Engineering an antibody Fv against a bacterial monooxygenase family protein

The target is a bacterial protein of the antibiotic biosynthesis monooxygenase family.

Target (residues written without a prefix): MITESVILSVKPGLEQESEACFKQDSTLIASIDGYLEHRLQTCIEHPGEYLLTVEWETLHTVGFRKSKQYVEWKEMLHHFYEPFPNVLHDQTIFSNHK

Starting Fv (heavy chain H: and light chain L:, each numbered sequentially): VH: QVQLVQSGAEVKKPGSSVKVSCKASGYTFSHYSIHWVRQAPGQGLEWMGWIFPDDGEKQYNEKFKGRVTITADKSTSTAYMELSSLRSEDTAVYYCARSNRGTLYWGQGTTVTVSS VL: DIQMTQSPSSLSASVGDRVTITCKASQNLDNYLAWYQQKPGKAPKSLISSASTLQSGVPSRFSGSGSGTDFTLTISSLQPEDFATYFCQQTLAWPDTFGQGTKVEIK

Computed backbone of the complex, before any changes:
């Protein structure tokens, strides 16, 4: 399992519009092969910053950047963000459930 | 209304270059990708590449890599495609197209004729 | 690269006929497929996106179906303005690739 994470810094004043567009695009992320789940969280300390996490079966992101879904995502959302998003991928080495 | 207006027809010699322009209007130019597709006489459509004007991200069809350069100028809402080292088989109509929900809005096309 | 194969390469039909054009992909596209109509000397016109979504202003006699590797464009009752060449395009991955085209002619 691979966790994809990115901090999304929304331009001031565009927060509500960006959230609405993100909700409309949720099915784009979910349609990609190997998708498991995703969530968008607001940063409590820094208004206008969001954490997007996507769980994948394996590392599919190379194929994603060559896909239609990636272009559609950029067209709908990329203009909300400054600076441009920087995406990271992490592998779980320990977890504990309660 | 969305419009893509391309530069006029070109007649070129083998070994030269051509640069086709595509001026966009009726939408926010930086928000949508621009694609380049060509069609040789009596042939099908061949995708050449795309650019996303907001950040300049681009992809080329490897068939043309090294010969094609795609650029965008946000200040003029104009995309460009330059094809170098022209050969007779590059004779085609060259289209720019804006993406639109899984399909394309096409410019009128630019005829490029390569002959000696 | 994803190869797209259309069948037939041409067909002759009469006004009122039901016309079916198929497109096969070399790998699973899910529904990432578009259909275009092109008349001589004109740019392609979008008909269908996402395998089955009819584009605005396209007559309801046009429909698209299929998923995965096998896709179909259907014209339920051919009209005089429908004599053209039709292309499929896979939109899953770059390079985008097109079928070779199907020319629909008057019988």
């Amino acid at each position: 399992m691979i966790t994809e994470s990115v901090i999304l810094s929304v331009k001031p004043g565009l927060e509500q519009e960006s959230e609405a567009c993100f909700k409309q695009d949720s099915t784009l992320i979910a349609s990609i092969d190997g998708y498991l789940e995703h969530r968008l969280q607001t940063c409590i300390e820094h208004p206008g910053e969001y954490l997007l996490t996507v769980e994948w079966e394996t590392l599919h992101t190379v194929g994603f950047r060559k896909s239609k879904q990636y272009v559609e995502w950029k067209e709908m959302l990329h203009h909300f963000y400054e600076p441009f998003p920087n995406v990271l991928h992490d592998q779980t080495i320990f977890s504990n459930h309660k | 209304q969305v419009q893509l207006v391309q530069s006029g027809a070109e007649v070129k010699k083998p070994g030269s270059s051509v640069k086709v322009s595509c001026k966009a209007s009726g939408y926010t130019f930086s928000h949508y990708s621009i694609h380049w597709v060509r069609q040789a006489p009596g042939q099908g459509l061949e995708w050449m590449g795309w650019i996303f004007p907001d950040d300049g991200e681009k992809q080329y069809n490897e068939k043309f890599k090294g010969r094609v350069t795609i650029t965008a100028d946000k200040s003029t809402s104009t995309a460009y495609m330059e094809l170098s080292s022209l050969r007779s088989e590059d004779t085609a109509v060259y289209y720019c197209a804006r993406s639109n929900r899984g399909t394309l809005y096409w410019g009128q096309g630019t005829t490029v004729t390569v002959s000696s | 690269d994803i190869q797209m194969t259309q069948s037939p390469s041409s067909l002759s039909a009469s006004v009122g006929d039901r016309v079916t054009i198929t497109c096969k992909a070399s790998q699973n596209l899910d529904n990432y497929l578009a259909w275009y109509q092109q008349k001589p000397g004109k740019a392609p016109k979008s008909l269908i996106s996402s395998a089955s979504t009819l584009q605005s202003g396209v007559p309801s006699r046009f429909s698209g179906s299929g998923s995965g590797t096998d896709f179909t464009l259907t014209i339920s009752s051919l009209q005089p303005e429908d004599f053209a060449t039709y292309f499929c395009q896979q939109t899953l991955a770059w390079p985008d690739t097109f079928g070779q085209g199907t020319k629909v002619e008057i019988k």

All structures, and all verdicts on whether a substitution strengthens, weakens or preserves binding, are computed rather than measured.

Round 1 makes H:Tyr32→Ser in CDR-H1, and the variant ranks about level with the starting design, which remains the incumbent. The tyrosine lies against the target's Glu75, whereas the short serine hardly reaches it. This packing appears to contribute little.

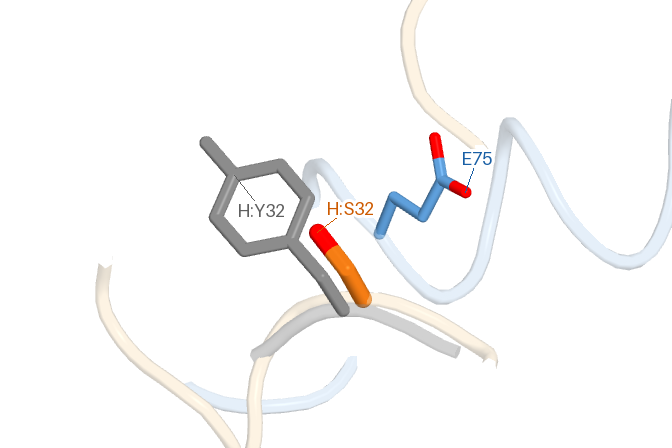
H:Tyr32→Ser beside target Glu75, with the old side chain gray, the new one orange and the target blue. Only one of the repeated predictions is pictured each time, with dashes for its possible hydrogen bonds; the discussion ignores those that don't recur across predictions.

In round 2, H:Ser33→Thr + H:Asp54→Thr is predicted to bind worse and is dropped. In the incumbent, H:Ser33 of CDR-H1 hydrogen-bonds to Glu75 through its backbone and side chain, while H:Asp54 of CDR-H2 hydrogen-bonds to His78 and rests against it. Branched threonine may fit poorly at either site, but the variant has no reliable pose to show which.

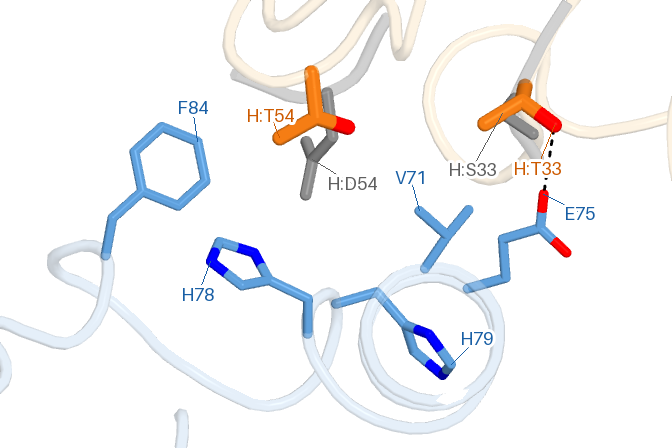
H:Ser33→Thr + H:Asp54→Thr, with target Val71, Glu75, His78, His79 and Phe84.

Round 3 puts H:Ser99→Arg into CDR-H3 and leaves predicted binding about the same. Serine's hydrogen bond to Glu75 gives way to salt bridges with Glu72 and Glu75, and L:Gln90 gains a backbone hydrogen bond to Lys68. However, H:Ser33 loses its bonds to Glu75, which may cancel the gains. Serine stays.

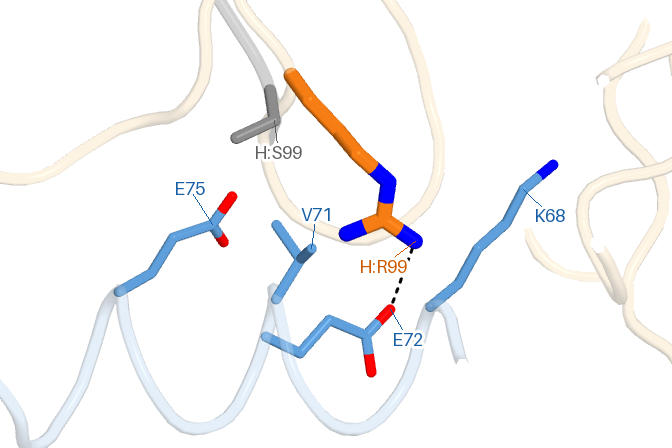
H:Ser99→Arg, with target Lys68, Val71, Glu72 and Glu75.

Round 4 tries L:Leu92→Arg in CDR-L3, which ranks alongside the incumbent and is not adopted. A salt bridge to the target's Asp33 replaces a main-chain hydrogen bond with Lys68, apparently an even trade.

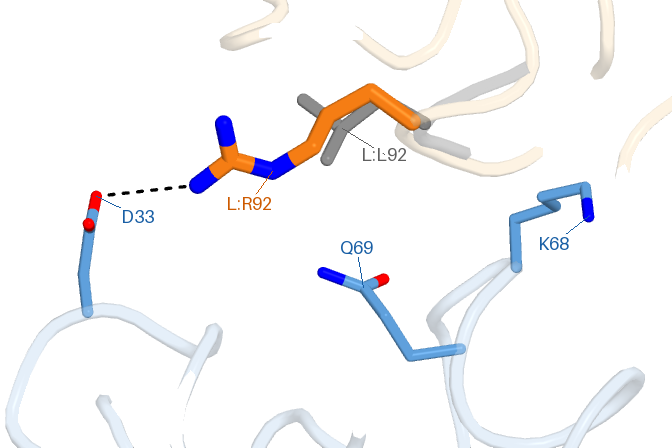
L:Leu92→Arg, with target Asp33, Lys68 and Gln69.

In round 5, H:His31→Ser + L:Tyr32→Arg is expected neither to help nor to hurt. In CDR-H1, serine gives up the histidine's packing against His79. In CDR-L1, arginine exchanges the tyrosine's contacts with target Ser31 and Gln69 for a salt bridge to Glu72. Elsewhere H:Arg101 pairs with Asp25, but CDR-H2 loses much of its contact with His78. A neutral pair can conceal opposing effects, and neither substitution is kept here.

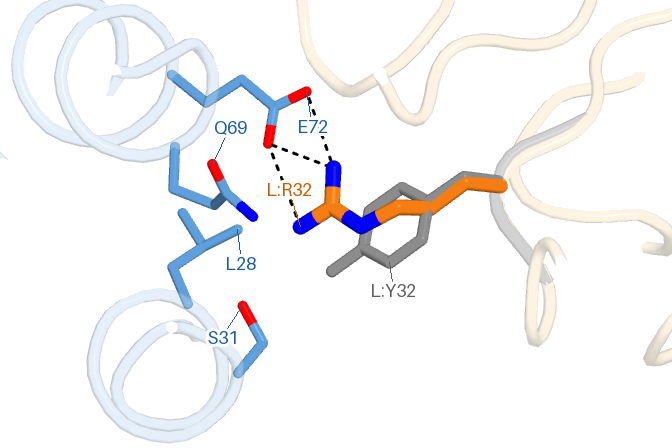
L:Tyr32→Arg near target Leu28, Ser31, Gln69 and Glu72, with the old binder laid onto the new pose.

Round 6 makes H:Asp55→Asn in CDR-H2, and the variant is predicted to bind far more weakly. The aspartate forms a salt bridge with Lys74, hydrogen-bonds to His78 and nestles against His78 and Phe84. With asparagine, no dependable pose emerges. Because the amide has nearly the same shape, the negative charge is probably what matters, and aspartate is retained.

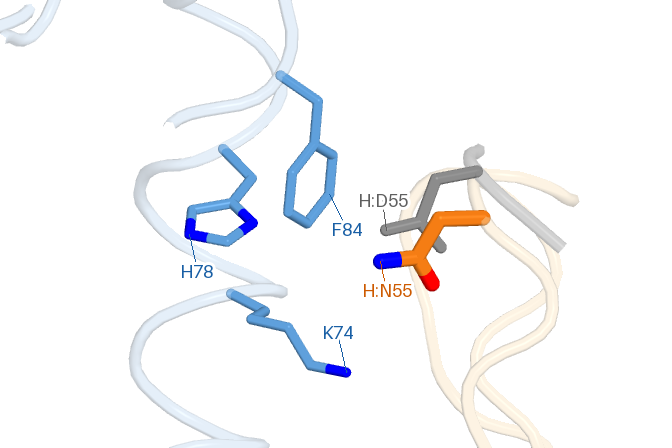
H:Asp55→Asn, with target Lys74, His78 and Phe84.

Round 7, H:Ser33→Asp + L:Tyr32→Asp, ranks far worse and is discarded. The original residues hydrogen-bond to Glu75 and to Ser31 and Gln69, respectively, while the variant cannot be placed with confidence. New carboxylates near a helix bearing Glu72 and Glu75 could be repelled, although neither substitution can be blamed alone.

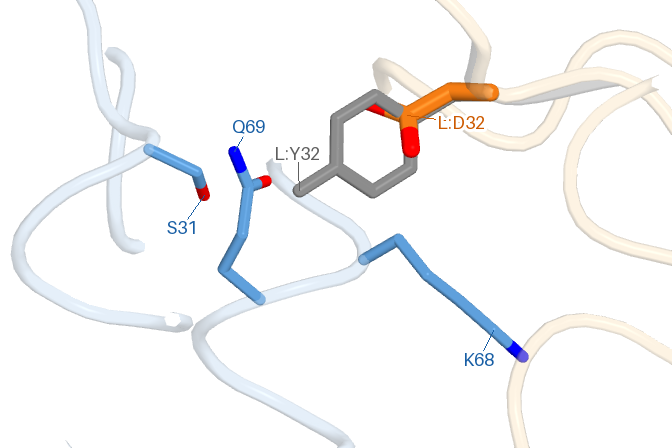
L:Tyr32→Asp near target Ser31, Lys68 and Gln69, with the variant laid onto the earlier design's pose.

Round 8 shortens a CDR-H2 side chain with H:Glu57→Asp, and predicted binding holds steady. The salt bridge to Lys74 survives, but the hydrogen bond and packing with Tyr70 do not. Some light-chain contacts with Lys68 and Gln69 also lapse, while H:Arg101 gains a salt bridge to Asp25. Either acid seems adequate, and the incumbent keeps glutamate.

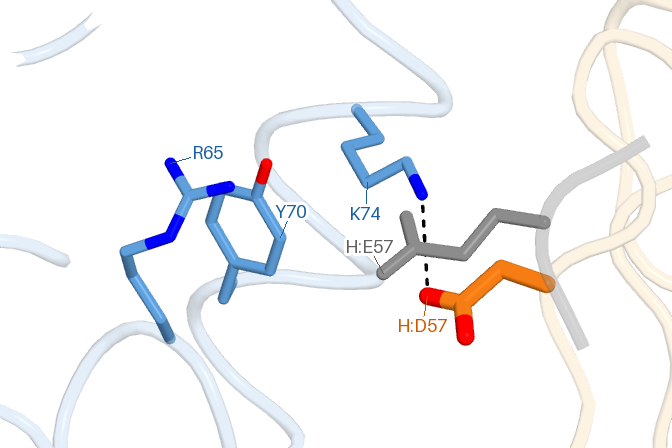
H:Glu57→Asp, with target Arg65, Tyr70 and Lys74.

With L:Leu92→Phe in round 9, the ranking is essentially unchanged. Phenylalanine only grazes Ser67 and Lys68, and the main-chain hydrogen bond to Lys68 disappears. Together with round 4, this suggests a tolerant position. Leucine stays.

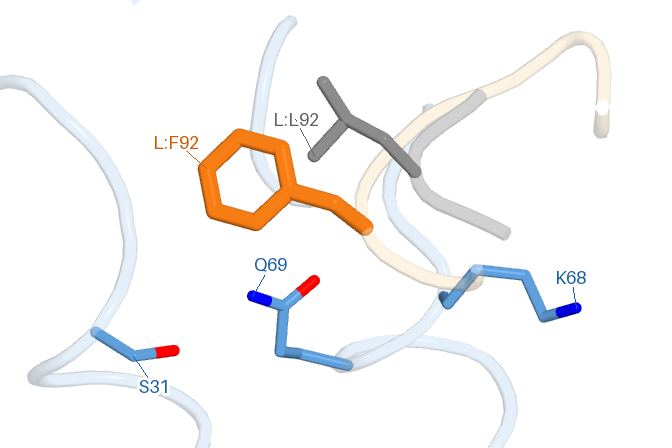
L:Leu92→Phe, with target Ser31, Lys68 and Gln69.

In round 10, H:Asp55→Ser + L:Tyr32→Ser is predicted to diminish binding sharply and is rejected. It removes the carboxylate that pairs with Lys74 and the ring that lies against Gln69, and no convincing pose results. Round 6 suggests that losing the charge could suffice, leaving the light-chain effect unknown.

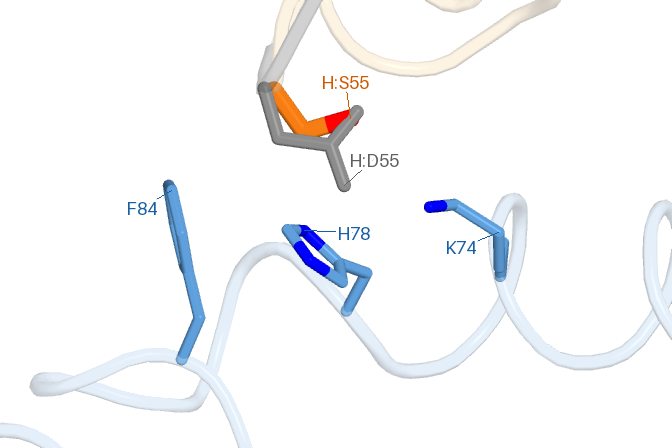
H:Asp55→Ser near target Lys74, His78 and Phe84, with the variant laid onto the earlier design's pose.

Round 11 combines H:Phe52→Glu + L:Asp30→Asn, which is expected to hurt and is set aside. H:Phe52 in CDR-H2 lies across Lys74, Glu75 and His78, whereas L:Asp30 in CDR-L1 has no lasting target contact. The variant's placement is uncertain. Replacing a ring with an acid beside Glu75 is a plausible cause, though the pair does not isolate it.

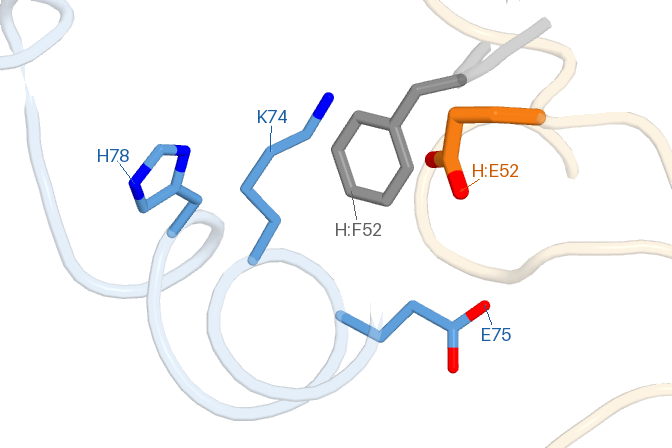
H:Phe52→Glu, with target Lys74, Glu75 and His78.

In round 12, H:Ser33→Ala + L:Trp94→Phe is predicted to bind more tightly and becomes the incumbent. Alanine keeps the backbone hydrogen bond to Glu75, so the serine hydroxyl appears dispensable. In CDR-L3, phenylalanine preserves the tryptophan's main-chain bond with Lys66 and its packing against Lys66 and Val71, and also meets Ser67. The smaller ring may sit more snugly where loop meets helix, but the credit belongs to the pair.

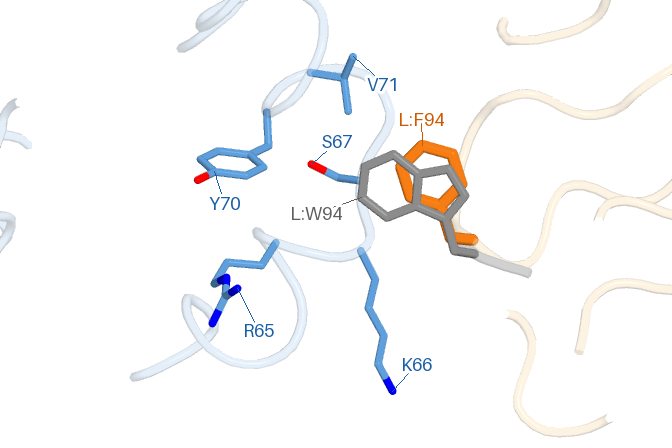
L:Trp94→Phe, with target Arg65, Lys66, Ser67, Tyr70 and Val71.

Round 13 applies L:Tyr32→Arg alone, and it ranks better and is carried forward. Arginine gives up a hydrogen bond to target Ser31, maintains packing against Gln69 and adds a salt bridge to Glu72. A long cationic side chain seems well suited to this acidic stretch of helix. In round 5, the accompanying H:His31→Ser or the different background may have masked the benefit.

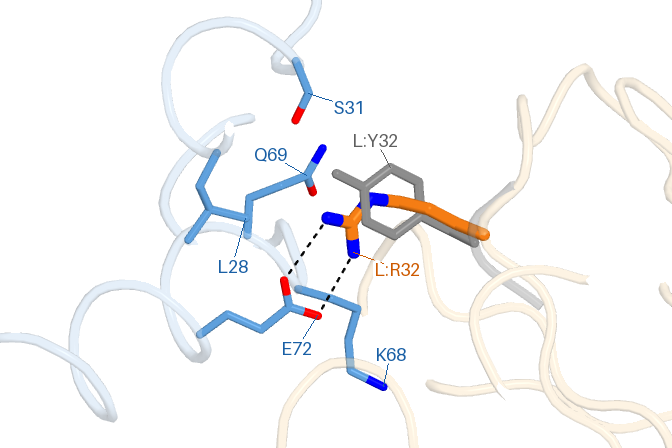
L:Tyr32→Arg, with target Leu28, Ser31, Lys68, Gln69 and Glu72.

Round 14, H:Asp54→Asn + H:Gly102→Ser, is predicted to boost binding and supplies the new incumbent. Asparagine retains the hydrogen bond to His78 and the packing against His78 and Phe84, so this position, unlike its neighbor H:Asp55, seems not to need a charge. In CDR-H3, serine hydrogen-bonds to Glu72 through its side chain, where glycine uses its backbone, and also leans against Lys68. That added contact may help, although neither substitution is tested alone.

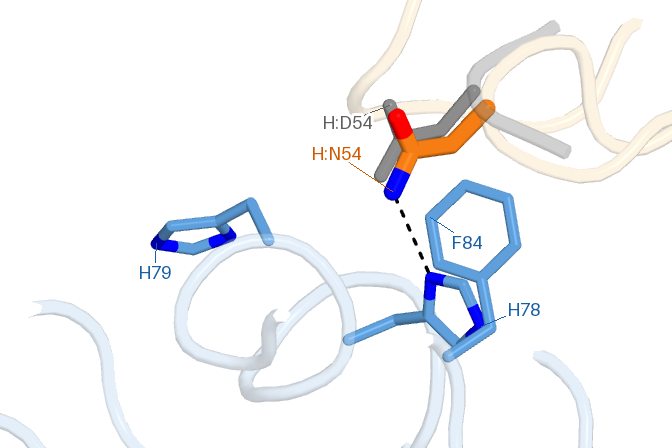
H:Asp54→Asn, with target His78, His79 and Phe84.

In round 15, H:Phe52→Ala + H:Ser99→Gly is predicted to bind far worse, and the incumbent stands. Alanine still meets Lys74 but no longer covers Glu75 or His78, and glycine forfeits the serine's hydrogen bond to Glu75. H:Asn54 and H:Asp55 also lose some contact with His78. A new salt bridge from H:Glu57 to Arg65 apparently cannot offset the thinner coverage of the helix.

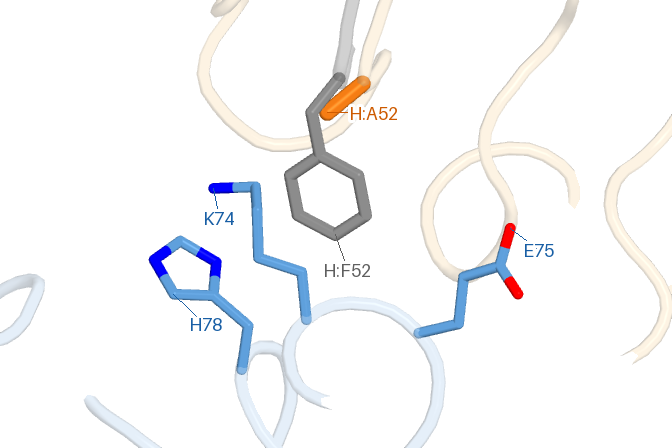
H:Phe52→Ala, with target Lys74, Glu75 and His78.

Round 16 tries H:Asp55→Tyr, which ranks far worse and is not kept. Tyrosine rests against Phe84 and hydrogen-bonds to its backbone, but abandons Lys74 and His78. Nearby, H:Asn54 loses its packing, and H:Glu57 trades its hydrogen bond to Tyr70 for contact with Phe84. As with asparagine and serine, the missing charge is a likely cause, perhaps compounded here by bulk.

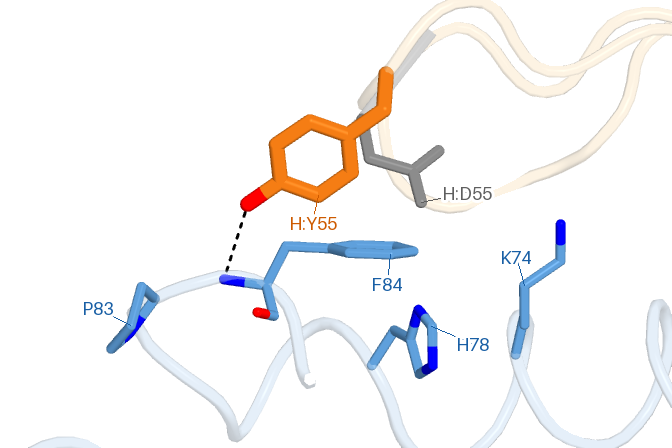
H:Asp55→Tyr, with target Lys74, His78, Pro83 and Phe84.

For round 17, H:Ala33→Lys + H:Asp55→Tyr, the prediction is much weaker binding, and the pair is dropped. Lysine might in principle pair with Glu75, which alanine engages through its backbone, but no trustworthy pose supports this. Since the tyrosine alone is already damaging, little can be concluded about lysine.

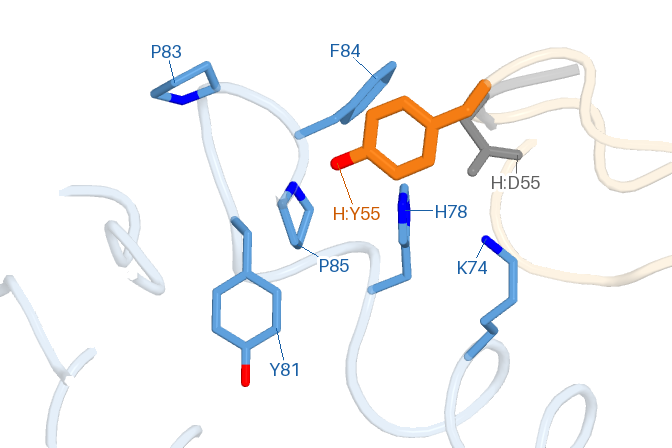
H:Asp55→Tyr near target Lys74, His78 and Phe84, with the variant laid onto the earlier design's pose.

Round 18 makes the reversion L:Arg32→Tyr, which is predicted to bind more weakly. Tyrosine recovers the hydrogen bond to target Ser31 and still lies against Gln69, but the Glu72 salt bridge is gone. This mirrors round 13 and supports the value of that charge pair, so arginine stays.

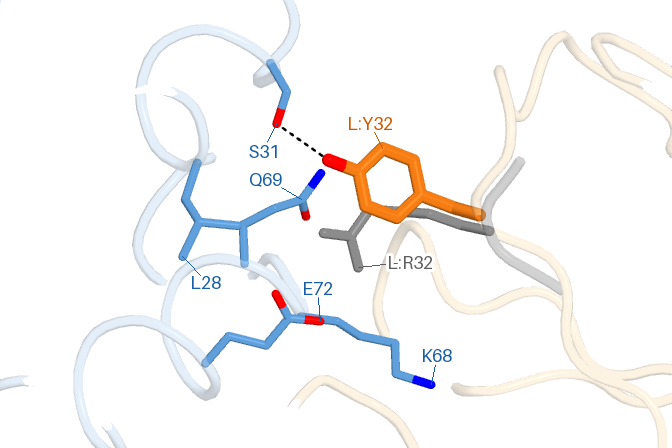
L:Arg32→Tyr, with target Leu28, Ser31, Lys68, Gln69 and Glu72.

The best design overall is the incumbent from round 14, carrying H:Ser33→Ala + H:Asp54→Asn + H:Gly102→Ser + L:Tyr32→Arg + L:Trp94→Phe. It ranks far better than the start, and its interface is predicted with moderate confidence.

Final Fv: VH: QVQLVQSGAEVKKPGSSVKVSCKASGYTFSHYAIHWVRQAPGQGLEWMGWIFPNDGEKQYNEKFKGRVTITADKSTSTAYMELSSLRSEDTAVYYCARSNRSTLYWGQGTTVTVSS VL: DIQMTQSPSSLSASVGDRVTITCKASQNLDNRLAWYQQKPGKAPKSLISSASTLQSGVPSRFSGSGSGTDFTLTISSLQPEDFATYFCQQTLAFPDTFGQGTKVEIK

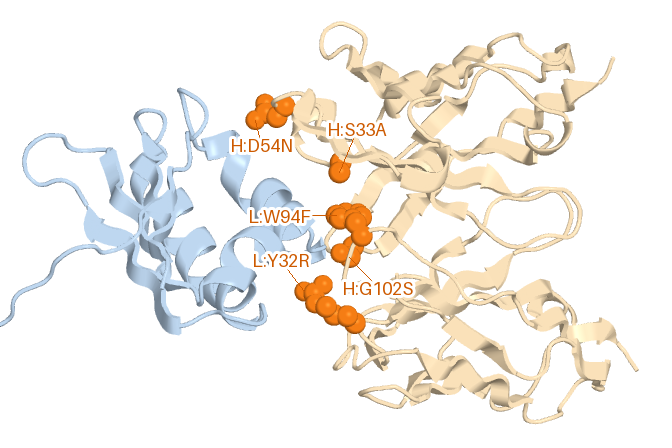
The whole final complex, with the target pale blue, the binder pale orange and side chains that differ from the start as orange spheres.

Against this target, the predictions favor a binder that matches the charges along the helical surface from Lys68 to His79. The clearest preference is for aspartate at H:55, facing Lys74 and His78, with either acid at H:57 also reaching Lys74. Glu72 is better served by arginine than by tyrosine at L:32. In the final model, H:Arg101 and L:Asp96 extend this matching to Asp25 and Lys68, though neither is varied.

Around these charges, the favored designs have an aromatic ring at H:52 lying across the helix and a hydrogen-bond donor at H:99 for Glu75. Small alanine at H:33 with phenylalanine at L:94 is favored as a pair, as is neutral, polar asparagine at H:54 with serine at H:102. H:32 and L:92 tolerate the substitutions tried. The predictions argue most strongly against replacing H:Asp55, even with its amide. On the evidence of paired substitutions, they also discourage removing the H:Phe52 ring or placing acids near Glu72 and Glu75.